# Antibody Fv design against RsfS

The target was the ribosomal silencing factor RsfS from Gammaproteobacteria.

Target sequence: MNSKNIELSLVNELDNSKAHDVVTINVSKITSEMMSMIIATGNSTRHVRSVSMAITEFAKNQDIKVIGIEGQNSGEWVLIDLGDTVVHVMLSETRKLYDLEKLWSQPKSAS

Starting Fv, with heavy chain (HC) and light chain (LC) each numbered sequentially: VH: EVQLVESGGGLVQPGGSLRLSCAASGYSIITYSMHWVRQAPGKGLEWVARVVPLIGPTSYNQKFKGRFTLSVDNSKNTAYLQMNSLRAEDTAVYYCARGNPDWWGQGTLVTVSS VL: DIQMTQSPSSLSASVGDRVTITCRSSQSLLDDFGFNQLHWYQQKPGKAPKLLIYTASNLGSGVPSRFSGSGSGTDFTLTISSLQPEDFATYFCSQSYDLPYTFGQGTKVEIK

Backbone model:
Amino acid sequence: MNSKNIELSLVNELDNSKAHDVVTINVSKITSEMMSMIIATGNSTRHVRSVSMAITEFAKNQDIKVIGIEGQNSGEWVLIDLGDTVVHVMLSETRKLYDLEKLWSQPKSAS
Amino acid sequence: EVQLVESGGGLVQPGGSLRLSCAASGYSIITYSMHWVRQAPGKGLEWVARVVPLIGPTSYNQKFKGRFTLSVDNSKNTAYLQMNSLRAEDTAVYYCARGNPDWWGQGTLVTVSS
Amino acid sequence: DIQMTQSPSSLSASVGDRVTITCRSSQSLLDDFGFNQLHWYQQKPGKAPKLLIYTASNLGSGVPSRFSGSGSGTDFTLTISSLQPEDFATYFCSQSYDLPYTFGQGTKVEIK
Repeated sequence: MNSKNIELSLVNELDNSKAHDVVTINVSKITSEMMSMIIATGNSTRHVRSVSMAITEFAKNQDIKVIGIEGQNSGEWVLIDLGDTVVHVMLSETRKLYDLEKLWSQPKSAS
Repeated sequence: EVQLVESGGGLVQPGGSLRLSCAASGYSIITYSMHWVRQAPGKGLEWVARVVPLIGPTSYNQKFKGRFTLSVDNSKNTAYLQMNSLRAEDTAVYYCARGNPDWWGQGTLVTVSS
Repeated sequence: DIQMTQSPSSLSASVGDRVTITCRSSQSLLDDFGFNQLHWYQQKPGKAPKLLIYTASNLGSGVPSRFSGSGSGTDFTLTISSLQPEDFATYFCSQSYDLPYTFGQGTKVEIK
């Protein structure tokens, strides 16, 4: 499965799980493979964990290996490593504390 | 391919300071968590610190609280471990590692001796 | 902190032998997502650790199929089905369930 199709499917699953402010960032321009990061927001620690769990179940159903998970115990911020794509799900408070748009004031959309 | 290359190790006197570097290539360091893990000669592995470069939080093994500081320079794709007030028991090979960890550098030796 | 206890601390075996190493954690490593946050590493003298098994039972990239992992919760096993000369190394388990991440004390495998 190519990384663009996986990326779009993950965004769709995040939307189905009612995550909001979903943003996709291309974080590697050095390799021939697109490496992407998807950032999403949940309304509560329970919602962040629920969204994150839905992503891991989606990955399992698509035969996408879940290489790692971090932060799942607290639910304030969860990182899900899927290899070519890494998904970050976080609380609105956590996202506001770190100004992600300032970090990528001119983020590049890779085609 | 992913590569992690540590540097900055060497001989230092007790009470001294060193800054270790971990230069990454083949991926962007903001994507994954990054760790420092050390191994004293003939001993096991000891986790030192973790950073999540995307959002900036760092976590430290409390054993090193106040002496070691982890930072990231995203423009150089490099993480740093600032080590202050070094003691003889800090003598070890220091590895940087990505993820859980799933990818390790080759390590850099720090020797603290008078 | 989660304590990780390996057994045995060392062993000697012949090429072709089945080798089993156990790792016990002081609390369950099974997270709410159904993953055991337990990993196995191989370390040869003078080298960095290499990931063998992640999340208790998944083979790392490029790792020979003679290595396998099993277990859940607090009790985990690394198995080498047919020991090869290149498997002389020290093996570590680790947990990534909670900070600080911790490692077992290691198991040194010597080939007779």

All structures and binding effects described here were computed, not measured.

## The heavy-chain loops and their neighbors

The first variant paired HC S28→N in CDR-H1 with LC Q37→Y in CDR-L1, and it ranked far worse than the start. HC S28 had only grazed target V27, and LC Q37 had brushed target I69 and Q72. The variant could not be placed reliably on the target, so neither substitution could be singled out. The start remained the incumbent.

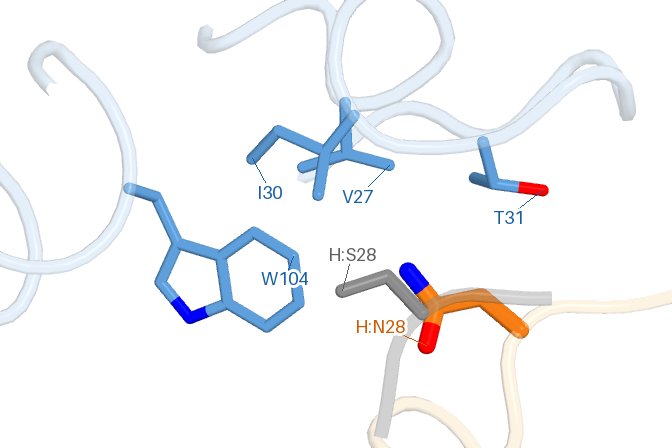
HC S28→N near target V27, I30 and T31, with the old side chain in gray, the new one in orange and target residues in blue. Here and below, any dashes link polar atoms that lie close in one sampled model; some don't hold up in repeat predictions, and the text doesn't count them.

HC G99→L, in CDR-H3, was predicted to stabilize the complex and became the incumbent. The glycine had scarcely reached target E70, and the leucine made no consistent contact in this model. Elsewhere, HC H35 gained a hydrogen bond to target E70, HC V2 met target E33, and HC T31 moved from target M35 to M34, while some other packing was lost. The benefit may have been indirect, since replacing glycine restricts a loop's conformations.

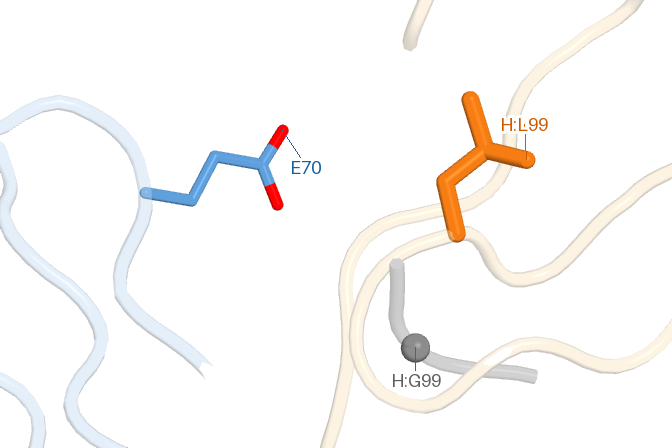
HC G99→L beside target E70.

Combining HC Y32→F in CDR-H1 with HC P57→E in CDR-H2 gave a better predicted binder, and both were carried forward. The tyrosine had rested on target V86, whereas the phenylalanine also reached target M35 and D81. HC E57 gave up the proline's contact with target Y98 and sat near the similarly charged target E76. Broader packing at HC 32 seemed the likelier benefit, though neither change was tested alone.

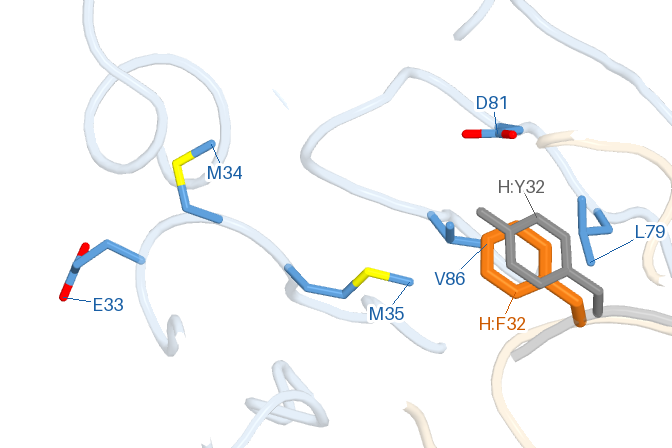
HC Y32→F among target M35, D81 and V86.

For HC T31→I in CDR-H1 with HC D102→Y in CDR-H3, the predicted effect was positive, and the pair joined the incumbent. The isoleucine preserved the threonine's backbone hydrogen bond to target H88 and nestled against target V27, T31, M34 and V86, a largely nonpolar patch suited to a branched hydrocarbon. The aspartate had lacked a consistent partner, while the tyrosine lay against target I67 and hydrogen-bonded to its backbone. Either substitution, or both, could have supplied the gain.

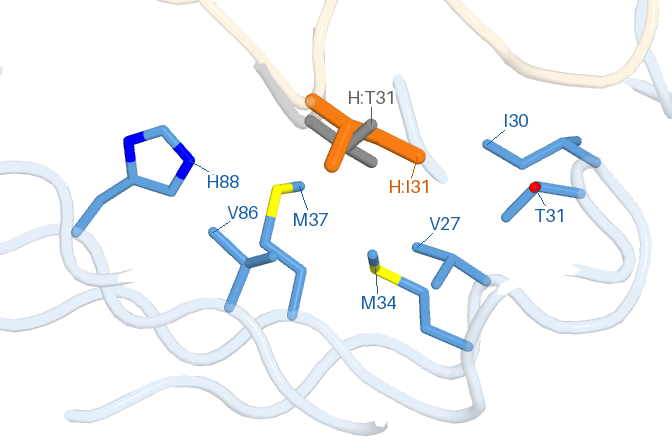
HC T31→I with target V27, T31, M34, V86 and H88.

HC F32→N with HC I55→L, in CDR-H2, ranked worse than the incumbent. The asparagine traded the ring's packing against target M34, L79, D81 and V86 for a hydrogen bond to D81. The leucine kept target W77 and M90 but exchanged T94 for Y98, to which its backbone hydrogen-bonded. The HC R98 salt bridge to target E33 also disappeared. The new hydrogen bonds apparently did not repay these losses.

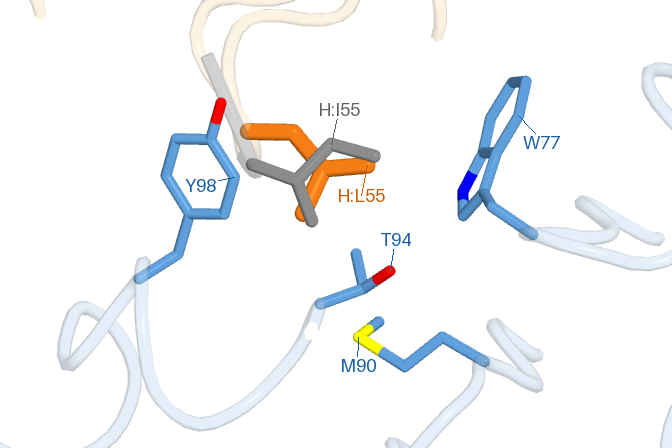
HC I55→L among target W77, M90, T94 and Y98.

## Around target E70 and the interface rim

HC S33→R, in CDR-H1, was predicted to destabilize the complex severely. The serine had hydrogen-bonded to target E70. The arginine formed a salt bridge there, lay against target E70 and W77, and bonded to both backbones. However, HC L54 lost target I39 and H88, and HC F32 lost target M34. The long side chain probably won its contacts by displacing its neighbors.

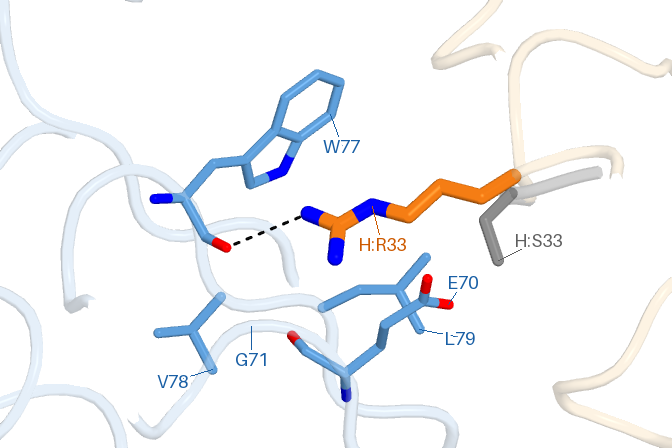
HC S33→R beside target E70, W77 and L79.

HC S33→T with LC D32→S, in CDR-L1, ranked about level with the incumbent and was not retained. Threonine kept the hydrogen bond to target E70 and added packing against E70 and W77. The LC serine lost the aspartate's salt bridge to target R49 and only skimmed target M53. Both changes may have been mild, or they may have offset each other.

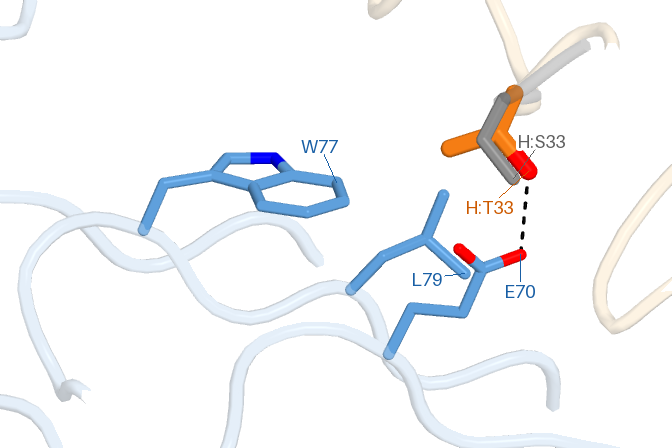
HC S33→T beside target E70 and W77.

The predicted effect of HC G26→A in CDR-H1 with LC N58→D in CDR-L2 was neutral, leaving the incumbent in place. HC 26 kept its hydrogen bond to target T31, which used the backbone and needed no particular side chain. At LC 58, a hydrogen bond to target K65 became a salt bridge with some packing. Charge pairs often gain little when water competes for them, which may have applied here.

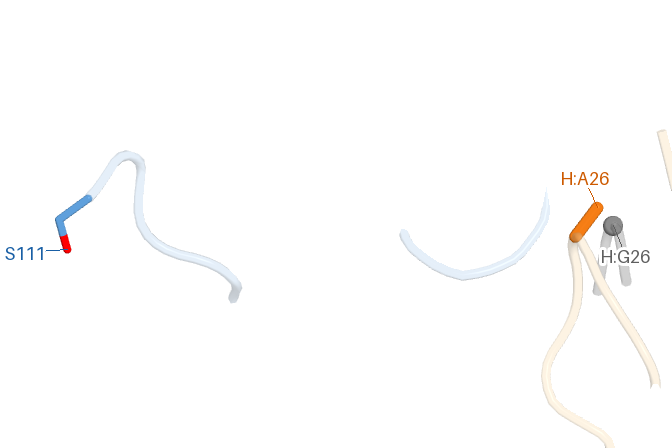
HC G26→A shown with target S111.

HC S33→D with the framework substitution LC Y54→W made a much poorer predicted binder. The serine had bonded to target E70 and the tyrosine had leaned on target I67, but the variant yielded no dependable model of the complex. Repulsion between the aspartate and target E70 was plausible, as was crowding by the tryptophan. Neither could be confirmed.

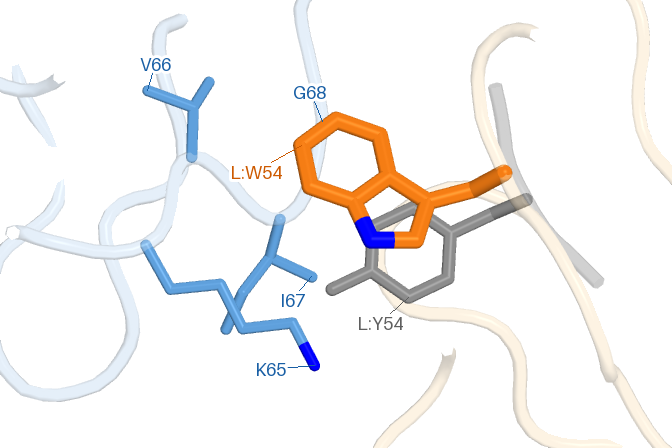
LC Y54→W near target K65, V66, I67 and G68.

LC D32→L with LC Y97→H, in CDR-L3, left the ranking essentially unchanged and was set aside. The leucine gave up the salt bridge to target R49 for glancing contacts, while the histidine kept the backbone hydrogen bond to target N73. LC D98 gained a bond to target N73, and HC L99 reached target L79. Having now been lost in two neutral variants, the R49 salt bridge looked dispensable.

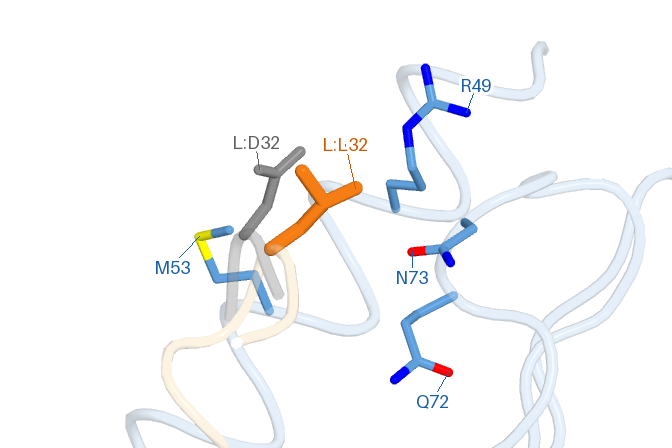
LC D32→L near target R49, M53, Q72 and N73.

## Nonpolar contacts on the target's strands and helices

HC I30→L in CDR-H1 with HC N100→F in CDR-H3 was neither a better nor a poorer predicted binder, so the incumbent stood. The leucine met target L103 just as the isoleucine had. The phenylalanine lay over target G68, whereas the asparagine had touched target E70, and HC I31 lost target V86. The added ring seemed to relocate contact without improving it.

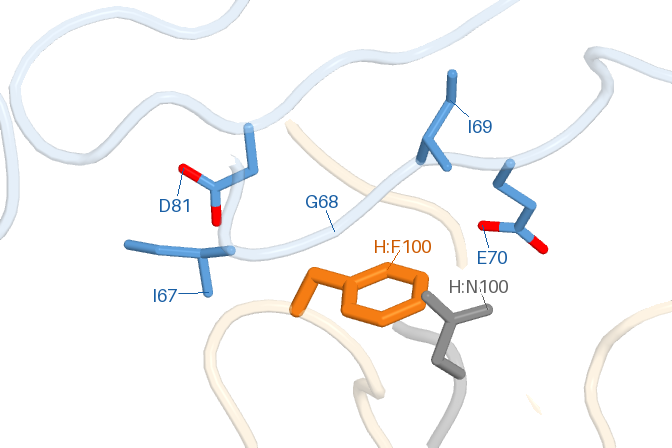
HC N100→F near target G68 and E70, with the old binder laid onto the new pose.

HC F32→M with HC R50→Y, in CDR-H2, also ranked about the same and was dropped. Methionine only brushed target M34, L79 and D81, where the ring had packed. The tyrosine exchanged the arginine's salt bridge to target E70 for contact with target W77. New contacts may have compensated, as the HC N100 backbone bonded to target E70 and HC W103 met target I67.

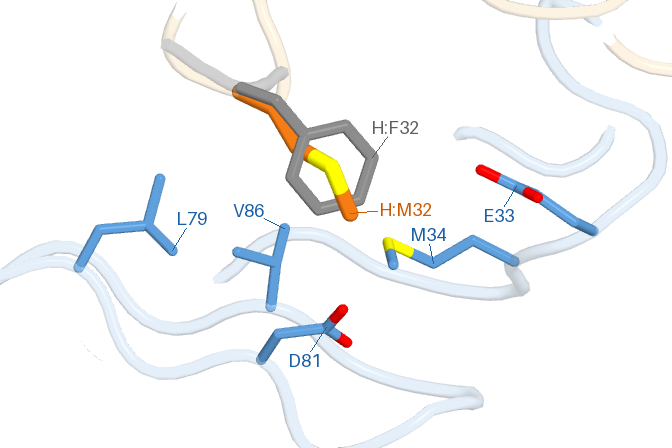
HC F32→M among target M34, L79, D81 and V86.

LC F33→L in CDR-L1 with LC Y54→M had no clear predicted effect and was not adopted. The leucine retained target S52, M53, I69 and Q72, but lost R49, T56 and a backbone hydrogen bond to K60. The methionine covered target I67 as the tyrosine had. With small gains and losses elsewhere, both sites appeared to accept nonaromatic hydrophobic side chains.

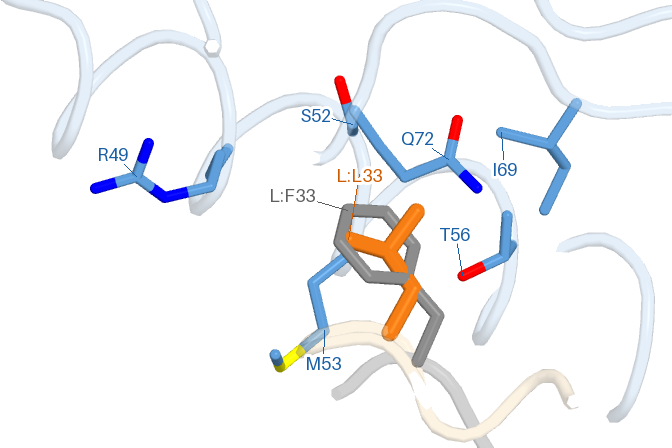
LC F33→L against target R49, S52, M53, T56, I69 and Q72.

## CDR-H1 and CDR-H2 beside target W77

Together, HC F32→I and HC S33→N were predicted to destabilize the complex strongly. The isoleucine kept target L79 and D81 but no longer reached M34 or V86. The asparagine still hydrogen-bonded to target E70 and also pressed against E70 and W77. Contacts with target E33 and L103 vanished, suggesting that CDR-H1 had been unsettled, though either substitution could have been responsible.

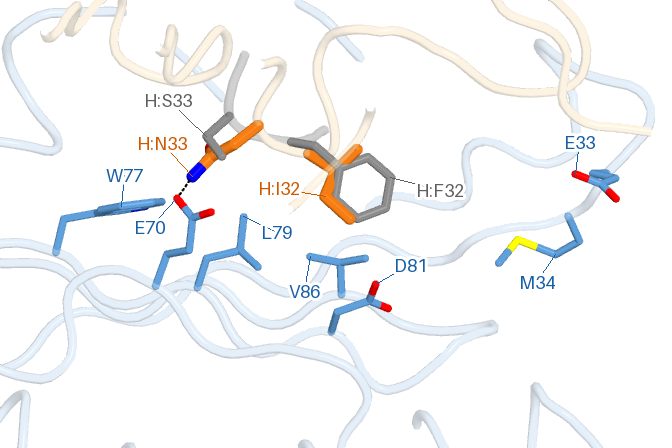
HC F32→I and HC S33→N with target M34, E70, W77, L79, D81 and V86.

HC R50→F with HC I55→K ranked far below the incumbent. The phenylalanine lost the salt bridge to target E70 and found no lasting partner. The lysine touched target W77 and Y98 but abandoned M90 and T94, and new CDR-H1 contacts with target W104 did not compensate. Because HC R50→Y had been tolerated, a charge in the nonpolar HC 55 site was a reasonable suspect, although it was not isolated.

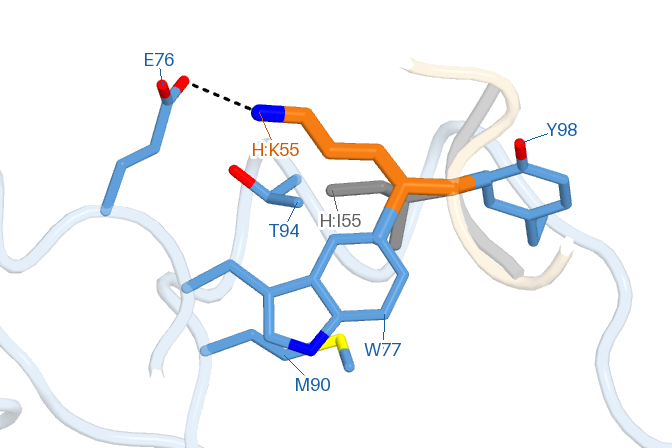
HC I55→K among target W77, M90, T94 and Y98.

HC S33→G alone was a poorer predicted binder and was rejected. Glycine removed the hydrogen bond to target E70, while HC L54 lost target I39 and HC S28 lost target I30. Taken with the other variants at HC 33, this suggested that the site needed a hydroxyl and had little room to spare.

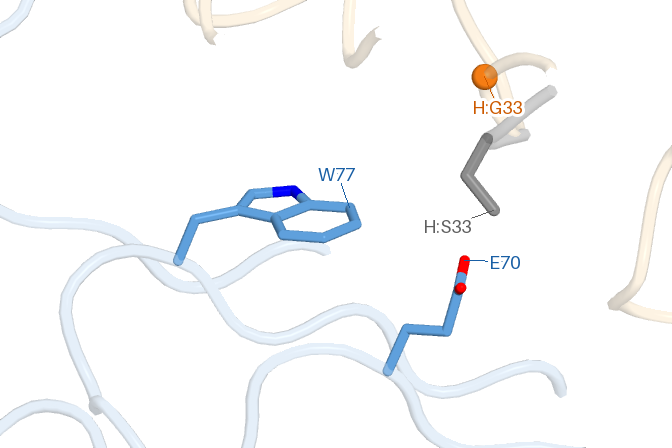
HC S33→G beside target E70 and W77.

## What the target wants from a binder

The best design ranked far better than the start and had a confidently predicted interface. It carried HC T31→I, Y32→F, P57→E, G99→L and D102→Y, with the LC unchanged.

Final sequence: VH: EVQLVESGGGLVQPGGSLRLSCAASGYSIIIFSMHWVRQAPGKGLEWVARVVPLIGETSYNQKFKGRFTLSVDNSKNTAYLQMNSLRAEDTAVYYCARLNPYWWGQGTLVTVSS VL: DIQMTQSPSSLSASVGDRVTITCRSSQSLLDDFGFNQLHWYQQKPGKAPKLLIYTASNLGSGVPSRFSGSGSGTDFTLTISSLQPEDFATYFCSQSYDLPYTFGQGTKVEIK

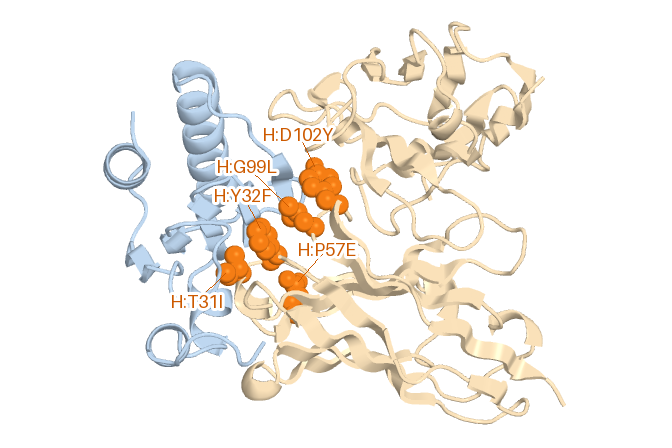
The final complex, with the target in pale blue, the binder in pale orange and side chains that differ from the start as orange spheres.

The predictions favored hydrophobic coverage of the target's strands and the adjoining loop. HC I31 and F32 covered target V27, M34, L79 and V86, while HC L54 and I55 covered target I39, W77, H88 and M90. Leucine was favored over glycine at HC 99, and in the final model it touched target E70 and D81. Tyrosine at HC 102 offered target I67 both packing and a hydrogen bond. HC E57 was carried along without evidence of its own benefit.

Target E70 was the polar center, engaged by HC S33, H35 and R50 and by LC Y101. The predictions favored serine, or possibly threonine, at HC 33. On the helix spanning target R49 to K60, LC F33 and F35 supplied nonpolar contact, and leucine was tolerated at LC 33. The salt bridges to target R49 and K65 appeared to matter little.

The predictions argued most directly against arginine or glycine at HC 33. On weaker evidence from paired substitutions, they also discouraged aspartate or asparagine there, asparagine or isoleucine at HC 32, and lysine at HC 55. New polar contacts were not favored when they came at the expense of the surrounding packing.